The target is 1,4-dihydroxy-2-naphthoyl-CoA synthase from Actinomycetes.

Target sequence: MTIAADNARLGQVGPRVGSFDGGFGAGLLADMVGIRKAKEIWFLCRQYSAEQALEMGLVNTVVPLADLERETVRWCREMLELSPMALRLMKASFHAAEDGLAGIQQLAHDTNLLFYASEEAKEGREAFKAKRRPEFDRFPRRA

Starting binder sequence: SPYRVETELDVPEIDGPYPAMTSLRIGSPDSEDPITLNVFYASKDEDEVRAIARRLRELVEPLVR

Structure prediction before any mutation:
């Protein structure tokens, strides 16, 4: 569940800094926003306004920044008034429905370890730490 | 209390506005699967971002004690 202030910026930065998430970061994102928007977010590393994120289903609600803390407390109080057992069982039910993603999560973990060791991923991390633009042009555009 | 709250602040080290997320994890101390409430915000001032994260923790932690 996600609350956003009206000044929030949302998006993915992984490919910009030599990282990615092929498991839950890809499949769950596509379930939330649809496959086309999910590809746009990852392949272009786009940043979106809070209102755009609400329209695409990335966040549950948008509130003015001045109201953010009160809205957060309100959601927490509402949740804490409910049956602890019912909430635990509902969470387990959502997790069971996601079991089809367990196989892809392992593949994503293994491929992330391999990519993280590459010179291309190292360039992303080094450029990020140095606050410079990464020089990806020296790497093959074929996987 | 059968519940506890764990909080985490994420501030990406990227030039420009400081986008941030506070994750509030609500569940028993032994739970491997807490309920997560993610709270997104930004500021041009990193100190303001950190102050918001602190206030969120200070407001939510007492609710479960």
């Amino acid at each position: 569940m996600t609350i956003a202030a009206d000044n929030a910026r949302l998006g993915q930065v992984g490919p910009r800094v030599g990282s990615f998430d092929g498991g839950f970061g890809a499949g769950l994102l596509a379930d939330m926003v649809g496959i086309r928007k999910a590809k746009e977010i990852w392949f272009l590393c786009r940043q979106y306004s809070a209102e755009q994120a609400l329209e695409m289903g990335l966040v549950n609600t948008v509130v003015p920044l001045a109201d953010l803390e009160r809205e957060t407390v309100r959601w927490c109080r509402e949740m804490l008034e409910l049956s602890p057992m019912a909430l635990r069982l509902m969470k387990a039910s959502f997790h069971a429905a996601e079991d089809g993603l367990a196989g892809i999560q392992q593949l994503a973990h293994d491929t992330n370890l391999l990519f993280y060791a590459s010179e291309e991923a190292k360039e992303g991390r080094e450029a990020f730490k140095a606050k410079r633009r990464p020089e990806f042009d020296r790497f093959p555009r074929r996987a | 209390s059968p519940y506890r709250v764990e909080t985490e602040l994420d501030v990406p080290e990227i030039d420009g506005p400081y986008p941030a997320m506070t994750s509030l994890r609500i569940g028993s101390p032994d739970s491997e699967d807490p309920i997560t409430l993610n709270v997104f915000y930004a500021s041009k001032d990193e100190d303001e971002v950190r102050a918001i994260a602190r206030r969120l923790r200070e407001l939510v932690e007492p609710l479960v004690r």

Every structure here, and every effect of a sequence change, is computed rather than measured.

We begin with E13N/D33A/L56F. Two binder loop residues, Glu13 and Asp33, meet the target's Phe128 and Lys91 respectively, the latter through a salt bridge, while helical Leu56 rests against target Glu69 and Thr72. The edits leave the binder's predicted hold looser than at the start, so the starting design remains our incumbent. Phe56 adds target Leu68, but Asn13 loses its partner and Ala33 cannot pair with lysine. The missing salt bridge is a plausible cost.

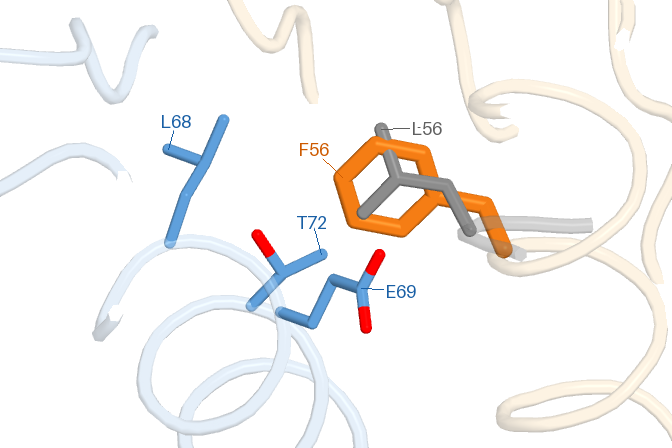
L56F beside target Leu68, Glu69 and Thr72, with the old side chain gray, the new one orange and target residues blue. In every panel, a dashed line is a polar contact in that particular model; only those that persist from model to model count as bonds in the text.

Next comes I14V/L56I/L59R. The binder's Ile14 touches target Val13, Leu56 sits as before, and Leu59 lies against target Val73. This variant is predicted to bind about as well as the incumbent, which stays. The shorter Val14 loses its contact, but Ile56 and Arg59 keep their predecessors' partners. Arginine's long hydrocarbon stem can apparently stand in for leucine.

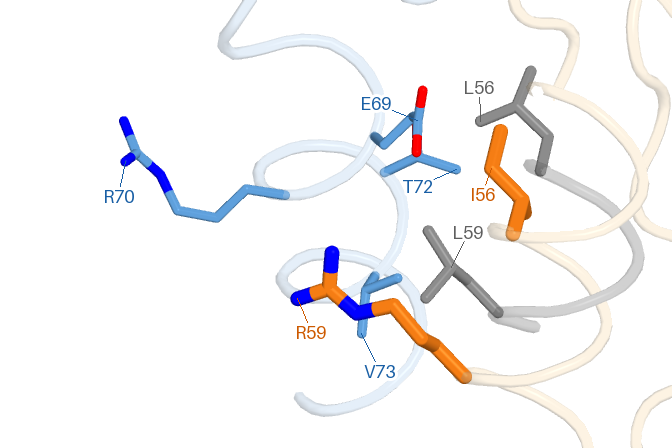
L56I and L59R with target Glu69, Arg70, Thr72 and Val73.

Round three is V39I/L56E. Val39, on the binder's third strand, nestles against target Leu68 and Thr72, the threonine that Leu56 also touches. Probably, going by the prediction, the binder now binds less tightly. Ile39 keeps the same neighbors, and Glu56 even hydrogen-bonds to Thr72. But it also puts a negative charge beside target Glu69, which may outweigh that bond.

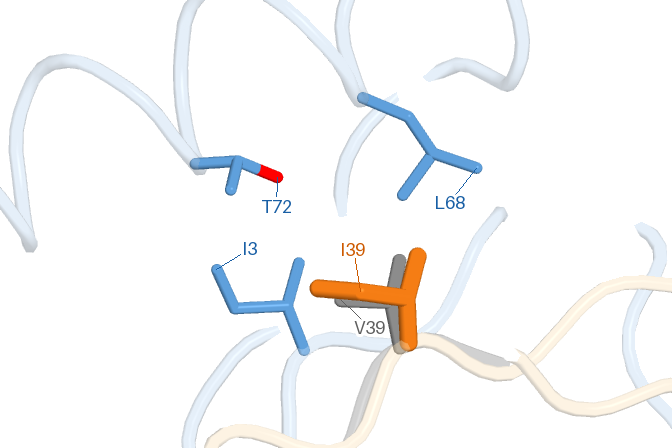
V39I with target Ile3, Leu68 and Thr72.

Round four tries M21R/S31D/L59R. Of these binder residues, only Leu59 has a steady partner, target Val73. The predicted hold is tighter, and this becomes the incumbent. Asp31 forms a salt bridge with target Lys91, Arg59 keeps Val73, and Arg21 makes no lasting contact. The new charge pair is an appealing explanation, though the three edits share the credit.

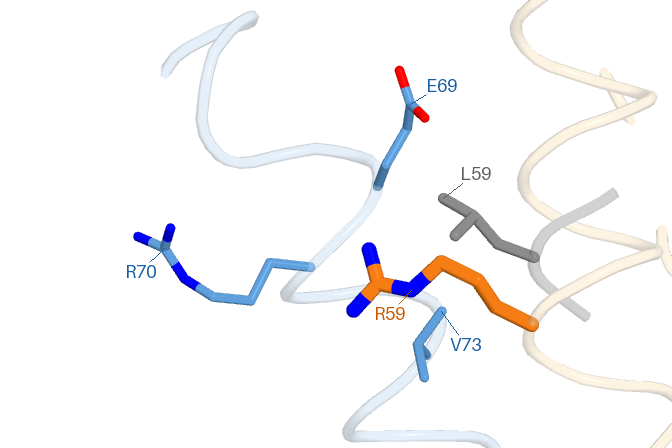
L59R with target Glu69, Arg70 and Val73.

Now L37N/R55E. The binder's Leu37 tucks among target Met1, Ile3 and Trp75, and Arg55 forms a salt bridge with target Glu69. This variant is predicted to be a far weaker binder than the incumbent. It has no reliable placement on the target, so we cannot read new contacts. A polar amide in a greasy pocket and an acid facing another acid could each be responsible.

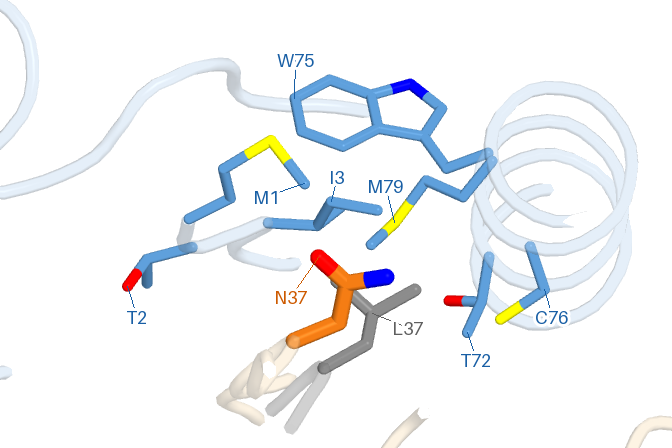
L37N with target Met1, Ile3, Trp75 and neighboring residues.

In round six we have P17L/L37F. Binder Pro17, in a loop, touches target Val13, and Leu37 fills the pocket we just saw. The binder is expected to bind less tightly than the incumbent. Leu17 shifts to target Arg9, while Phe37 reaches Cys76 and Met79 but gives up Ile3. Perhaps the pocket cares about shape as well as greasiness, although the loop edit could also matter.

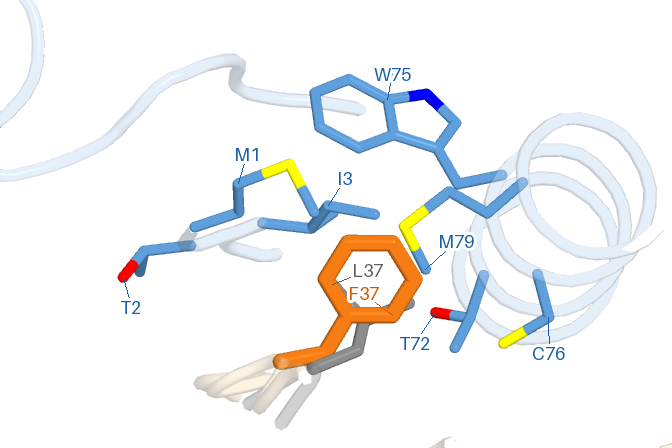
L37F with target Met1, Ile3, Trp75, Cys76 and Met79.

Round seven brings P17E/R57A. Pro17 again starts against target Val13, while the binder's Arg57 has no regular partner. These edits tighten the modelled hold, and we carry both forward in a new incumbent. Glu17 only grazes target Arg9, and Ala57 stays off the interface. However, binder Pro19 now meets Arg9, and Ile14 reaches target Gln47. Removing a rigid proline may let the loop settle differently, though the leucine result suggests that removal alone is no guarantee.

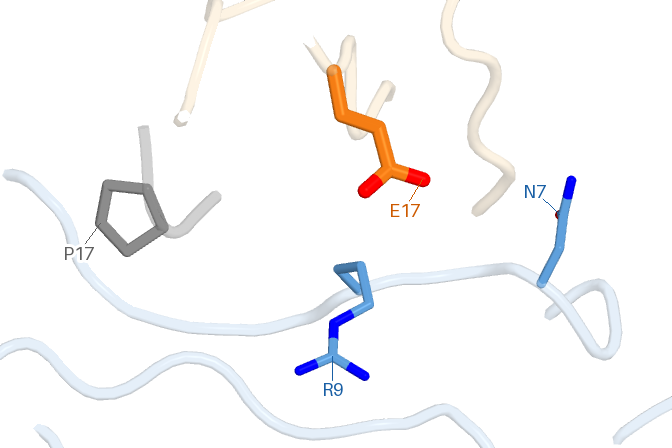
P17E near target Asn7 and Arg9, with the old binder laid onto the new pose.

Then E17P/D31S/R59L restores three starting residues. In the current model, Glu17 skims target Arg9, Asp31 skims target Arg88, and Arg59 both touches Val73 and forms a salt bridge with Glu69. This variant is a weaker predicted binder than the incumbent. Pro17 returns to Val13, the loop's contacts with Arg9 and Gln47 vanish, and Leu59 keeps only Val73. Binder Asp30 also loses a salt bridge to Arg88. The reverted residues therefore seem useful as a group.

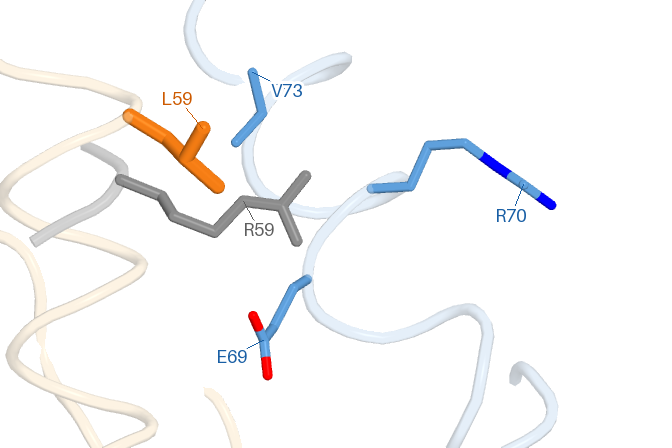
R59L with target Glu69, Arg70 and Val73.

Round nine, T36V/F40D, edits the third strand. Its backbone hydrogen-bonds to the target's, at Thr36 with Met1 and at Phe40 with Ile3 and Ala5, while the phenyl ring covers target Thr2, Ala4 and Leu10. Probably the binder binds just as tightly, the prediction says, and the incumbent stands. Val36 only brushes Met1, but Asp40 retains the backbone bonds and still touches Ala4 and Leu10. The backbone at position 40 seems to matter more than the ring.

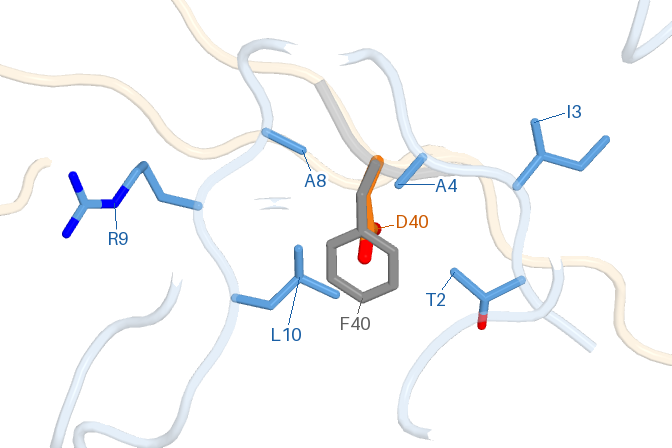
F40D with target Thr2, Ile3, Ala4 and Leu10.

Round ten is I14V/I35V/F40D. Binder Ile14 touches target Val13 and Gln47, Ile35 lies against target Met79 and Leu87, and Phe40 sits as before. The predicted hold is as it was, and nothing is adopted. Val14 keeps only Gln47, Val35 only Met79, and Asp40 again preserves the strand pairing. New hydrogen bonds from binder Tyr3 to the target backbone at Met79 and Leu82 may offset the trimming.

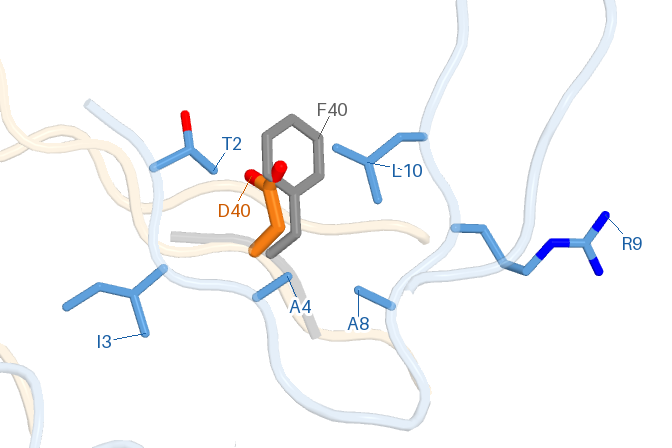
F40D with target Ile3, Ala4, Ala8 and Leu10.

With A51E/R59L/V64L we move to the binder's helix. Ala51 has no steady partner, Arg59 engages target Glu69 and Val73, and Val64 touches target Leu80. The variant comes out as a weaker binder in the prediction. Glu51 finds no partner and Leu64 keeps Leu80. Leu59 touches both of arginine's neighbors but cannot form the salt bridge, making that the clearest suspect.

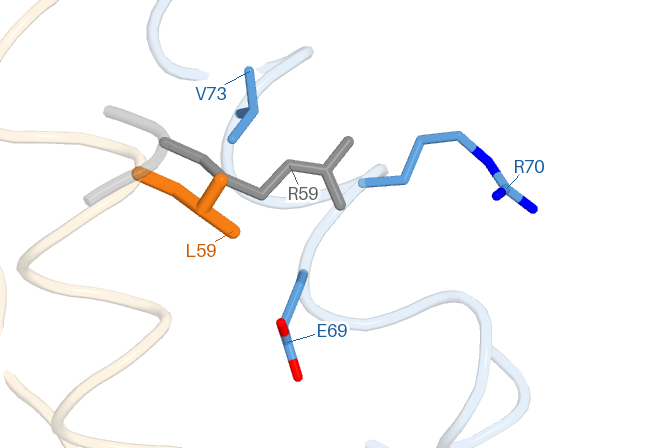
R59L beside target Glu69, Arg70 and Val73.

Round twelve tries N38Q/R55K/L63Q. Binder Asn38 makes backbone bonds to target Met1 and Ile3 and touches Thr2. Arg55 pairs with target Glu69, and Leu63 leans on target Arg77. The binder is expected to bind less tightly. Gln38 keeps the backbone bonds but loses Thr2, Lys55 loses the salt bridge despite its charge, and Gln63 moves to Leu80. Binder Thr36 also loses its bond to Met1, so several small losses may be adding up.

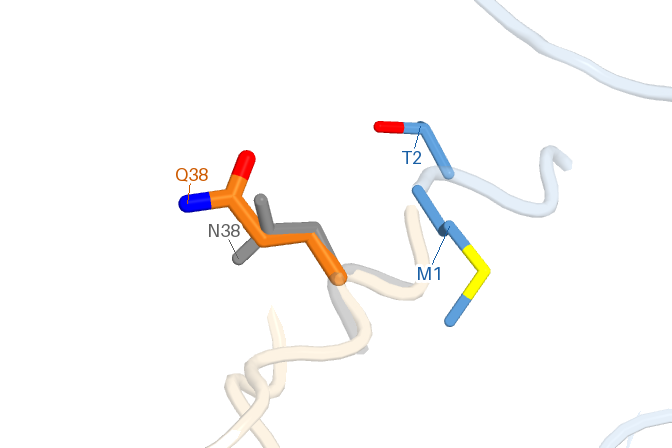
N38Q with target Met1 and Thr2.

Next is F40V/L56I, replacing the binder's ring over target Thr2, Ala4 and Leu10 and its leucine against Glu69 and Thr72. The computed hold is about unchanged, and we keep the incumbent. Val40 retains its backbone bonds and neighbors and adds target Ala8, while Ile56 keeps only Glu69. Again the ring looks dispensable, and isoleucine seems an acceptable substitute at 56.

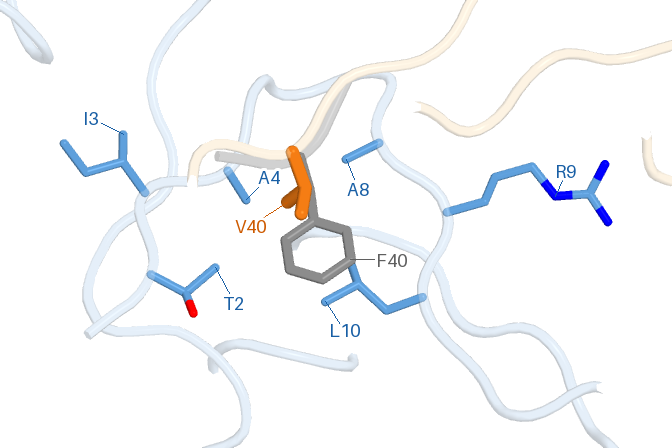
F40V with target Thr2, Ala4, Ala8 and Leu10.

Round fourteen is E17N/I26G/D33E. Binder Glu17 lies at the edge of target Arg9, and Ile26, on the second strand, covers target Cys76 and Met79. Asp33 has a salt bridge to target Lys91 and a hydrogen bond to His95. This variant is predicted to be a much weaker binder. Asn17 just skims target Asn7, Glu33 keeps the salt bridge but loses His95, and Gly26 abandons both of isoleucine's partners. Glycine removes a hydrophobic side chain and tends to destabilize strands, so it is a likely contributor.

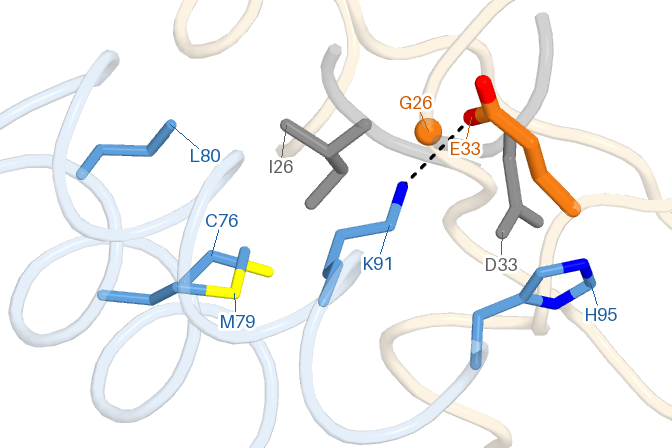
D33E and I26G with target Cys76, Met79, Lys91 and His95.

Now take N38W/I52H/L56F. Binder Asn38 pairs with the target's first strand, Ile52 lightly touches target Leu65, Leu68 and Glu69, and Leu56 meets Glu69 and Thr72. Probably the binder binds far less tightly, according to the model. Trp38 keeps asparagine's contacts, His52 hydrogen-bonds to Glu69, and Phe56 trades Thr72 for Leu68. These contacts hardly explain so large a drop. Added bulk may disturb the fit, since binder Asp30, Ile35 and Thr36 all lose interactions.

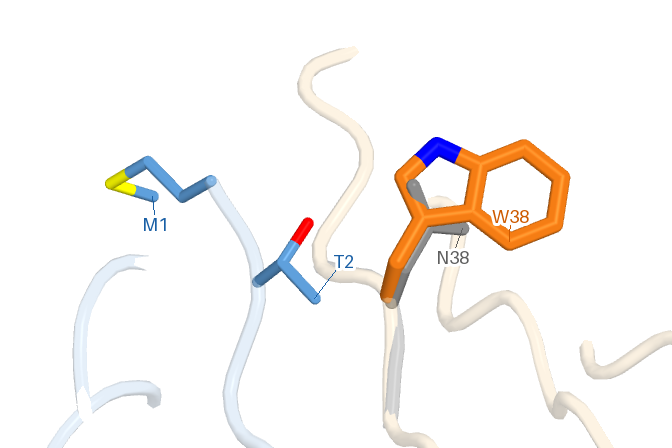
N38W with target Met1 and Thr2.

Round sixteen brings I35R/N38Y/L56F. Binder Ile35 rests on target Met79 and Leu87, with Asn38 and Leu56 placed as before. The modelled hold becomes far looser. Arg35 loses Met79, Tyr38 keeps the strand contacts, and Phe56 adds Leu68. A positive charge on a hydrophobic patch near target Lys91 may be costly. This also repeats the pairing of aromatics at 38 and 56, so we cannot single out a cause.

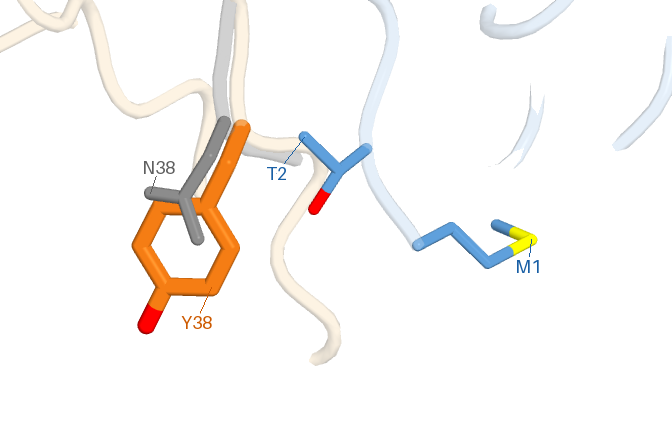
N38Y with target Met1 and Thr2.

Then comes D31N/L63I. Binder Asp31 only grazes target Arg88, and Leu63 rests against target Arg77. This variant is no different from the incumbent in predicted binding, and is set aside. Asn31 settles against Arg88, and Ile63 spreads across Val73, Arg77 and Leu80, while binder Asp30 loses its salt bridge. Gains and losses may cancel, and the charge at 31 appears not to be essential.

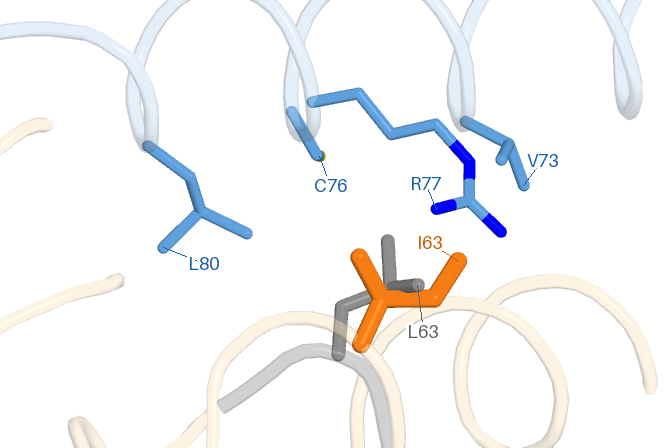
L63I with target Val73, Cys76, Arg77 and Leu80.

Round eighteen is E17S/L56V, changing the binder's glutamate near target Arg9 and its leucine against Glu69 and Thr72. The binder is expected to bind less tightly than the incumbent. Ser17 has no steady partner, the surrounding loop loses Arg9 and Gln47, and Val56 no longer reaches Thr72. Isoleucine lost Thr72 in round thirteen without an evident penalty, so that contact alone is unlikely to be the explanation.

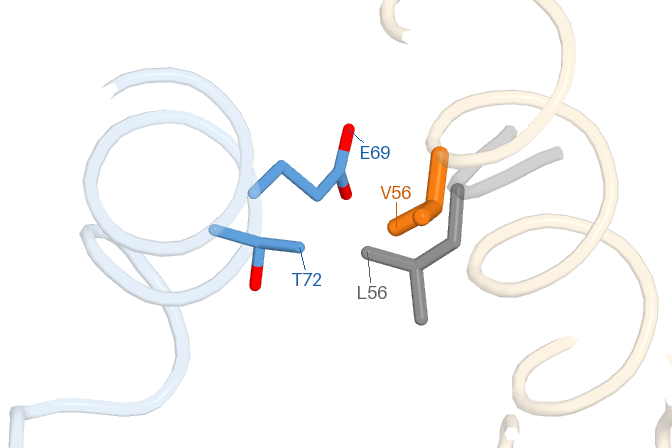
L56V with target Glu69 and Thr72.

The best design overall is therefore the one from round seven, carrying P17E/M21R/S31D/R57A/L59R, and it is predicted to bind far better than the start.

Final binder sequence: SPYRVETELDVPEIDGEYPARTSLRIGSPDDEDPITLNVFYASKDEDEVRAIARRLAERVEPLVR

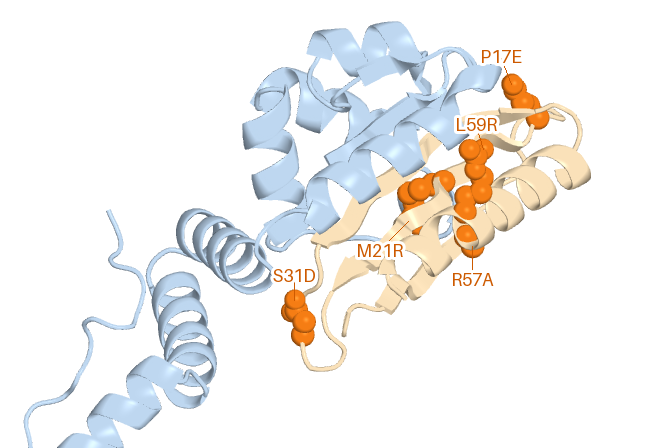
The whole final complex, with the target pale blue, the binder pale orange and side chains that differ from the start as orange spheres.

So what does this target want? The predictions favor a binder strand, positions 36 to 42, that pairs backbone to backbone with the target's opening strand. Within it, they favor leucine at 37, in the pocket of target Met1, Ile3 and Trp75, and a compact asparagine at 38. Position 40 accepts phenylalanine, valine or aspartate with its backbone bonds intact. Against the target's helices, the favored binder places aliphatic side chains at 26, 35, 39, 56, 60, 63 and 64, with leucine or isoleucine at 56.

Around that core, the predictions favor complementary charges: binder Arg55 and Arg59 facing target Glu69, Asp33 facing Lys91 and His95, and Asp30 near Arg88. Glutamate at 17 goes with a loop that reaches target Arg9 and Gln47. Since edits always came in groups, the cautions are inferences too. The predictions disfavor acids facing Glu69, asparagine or phenylalanine at 37, glycine at 26, arginine at 35, and bulky aromatics at 38 and 56.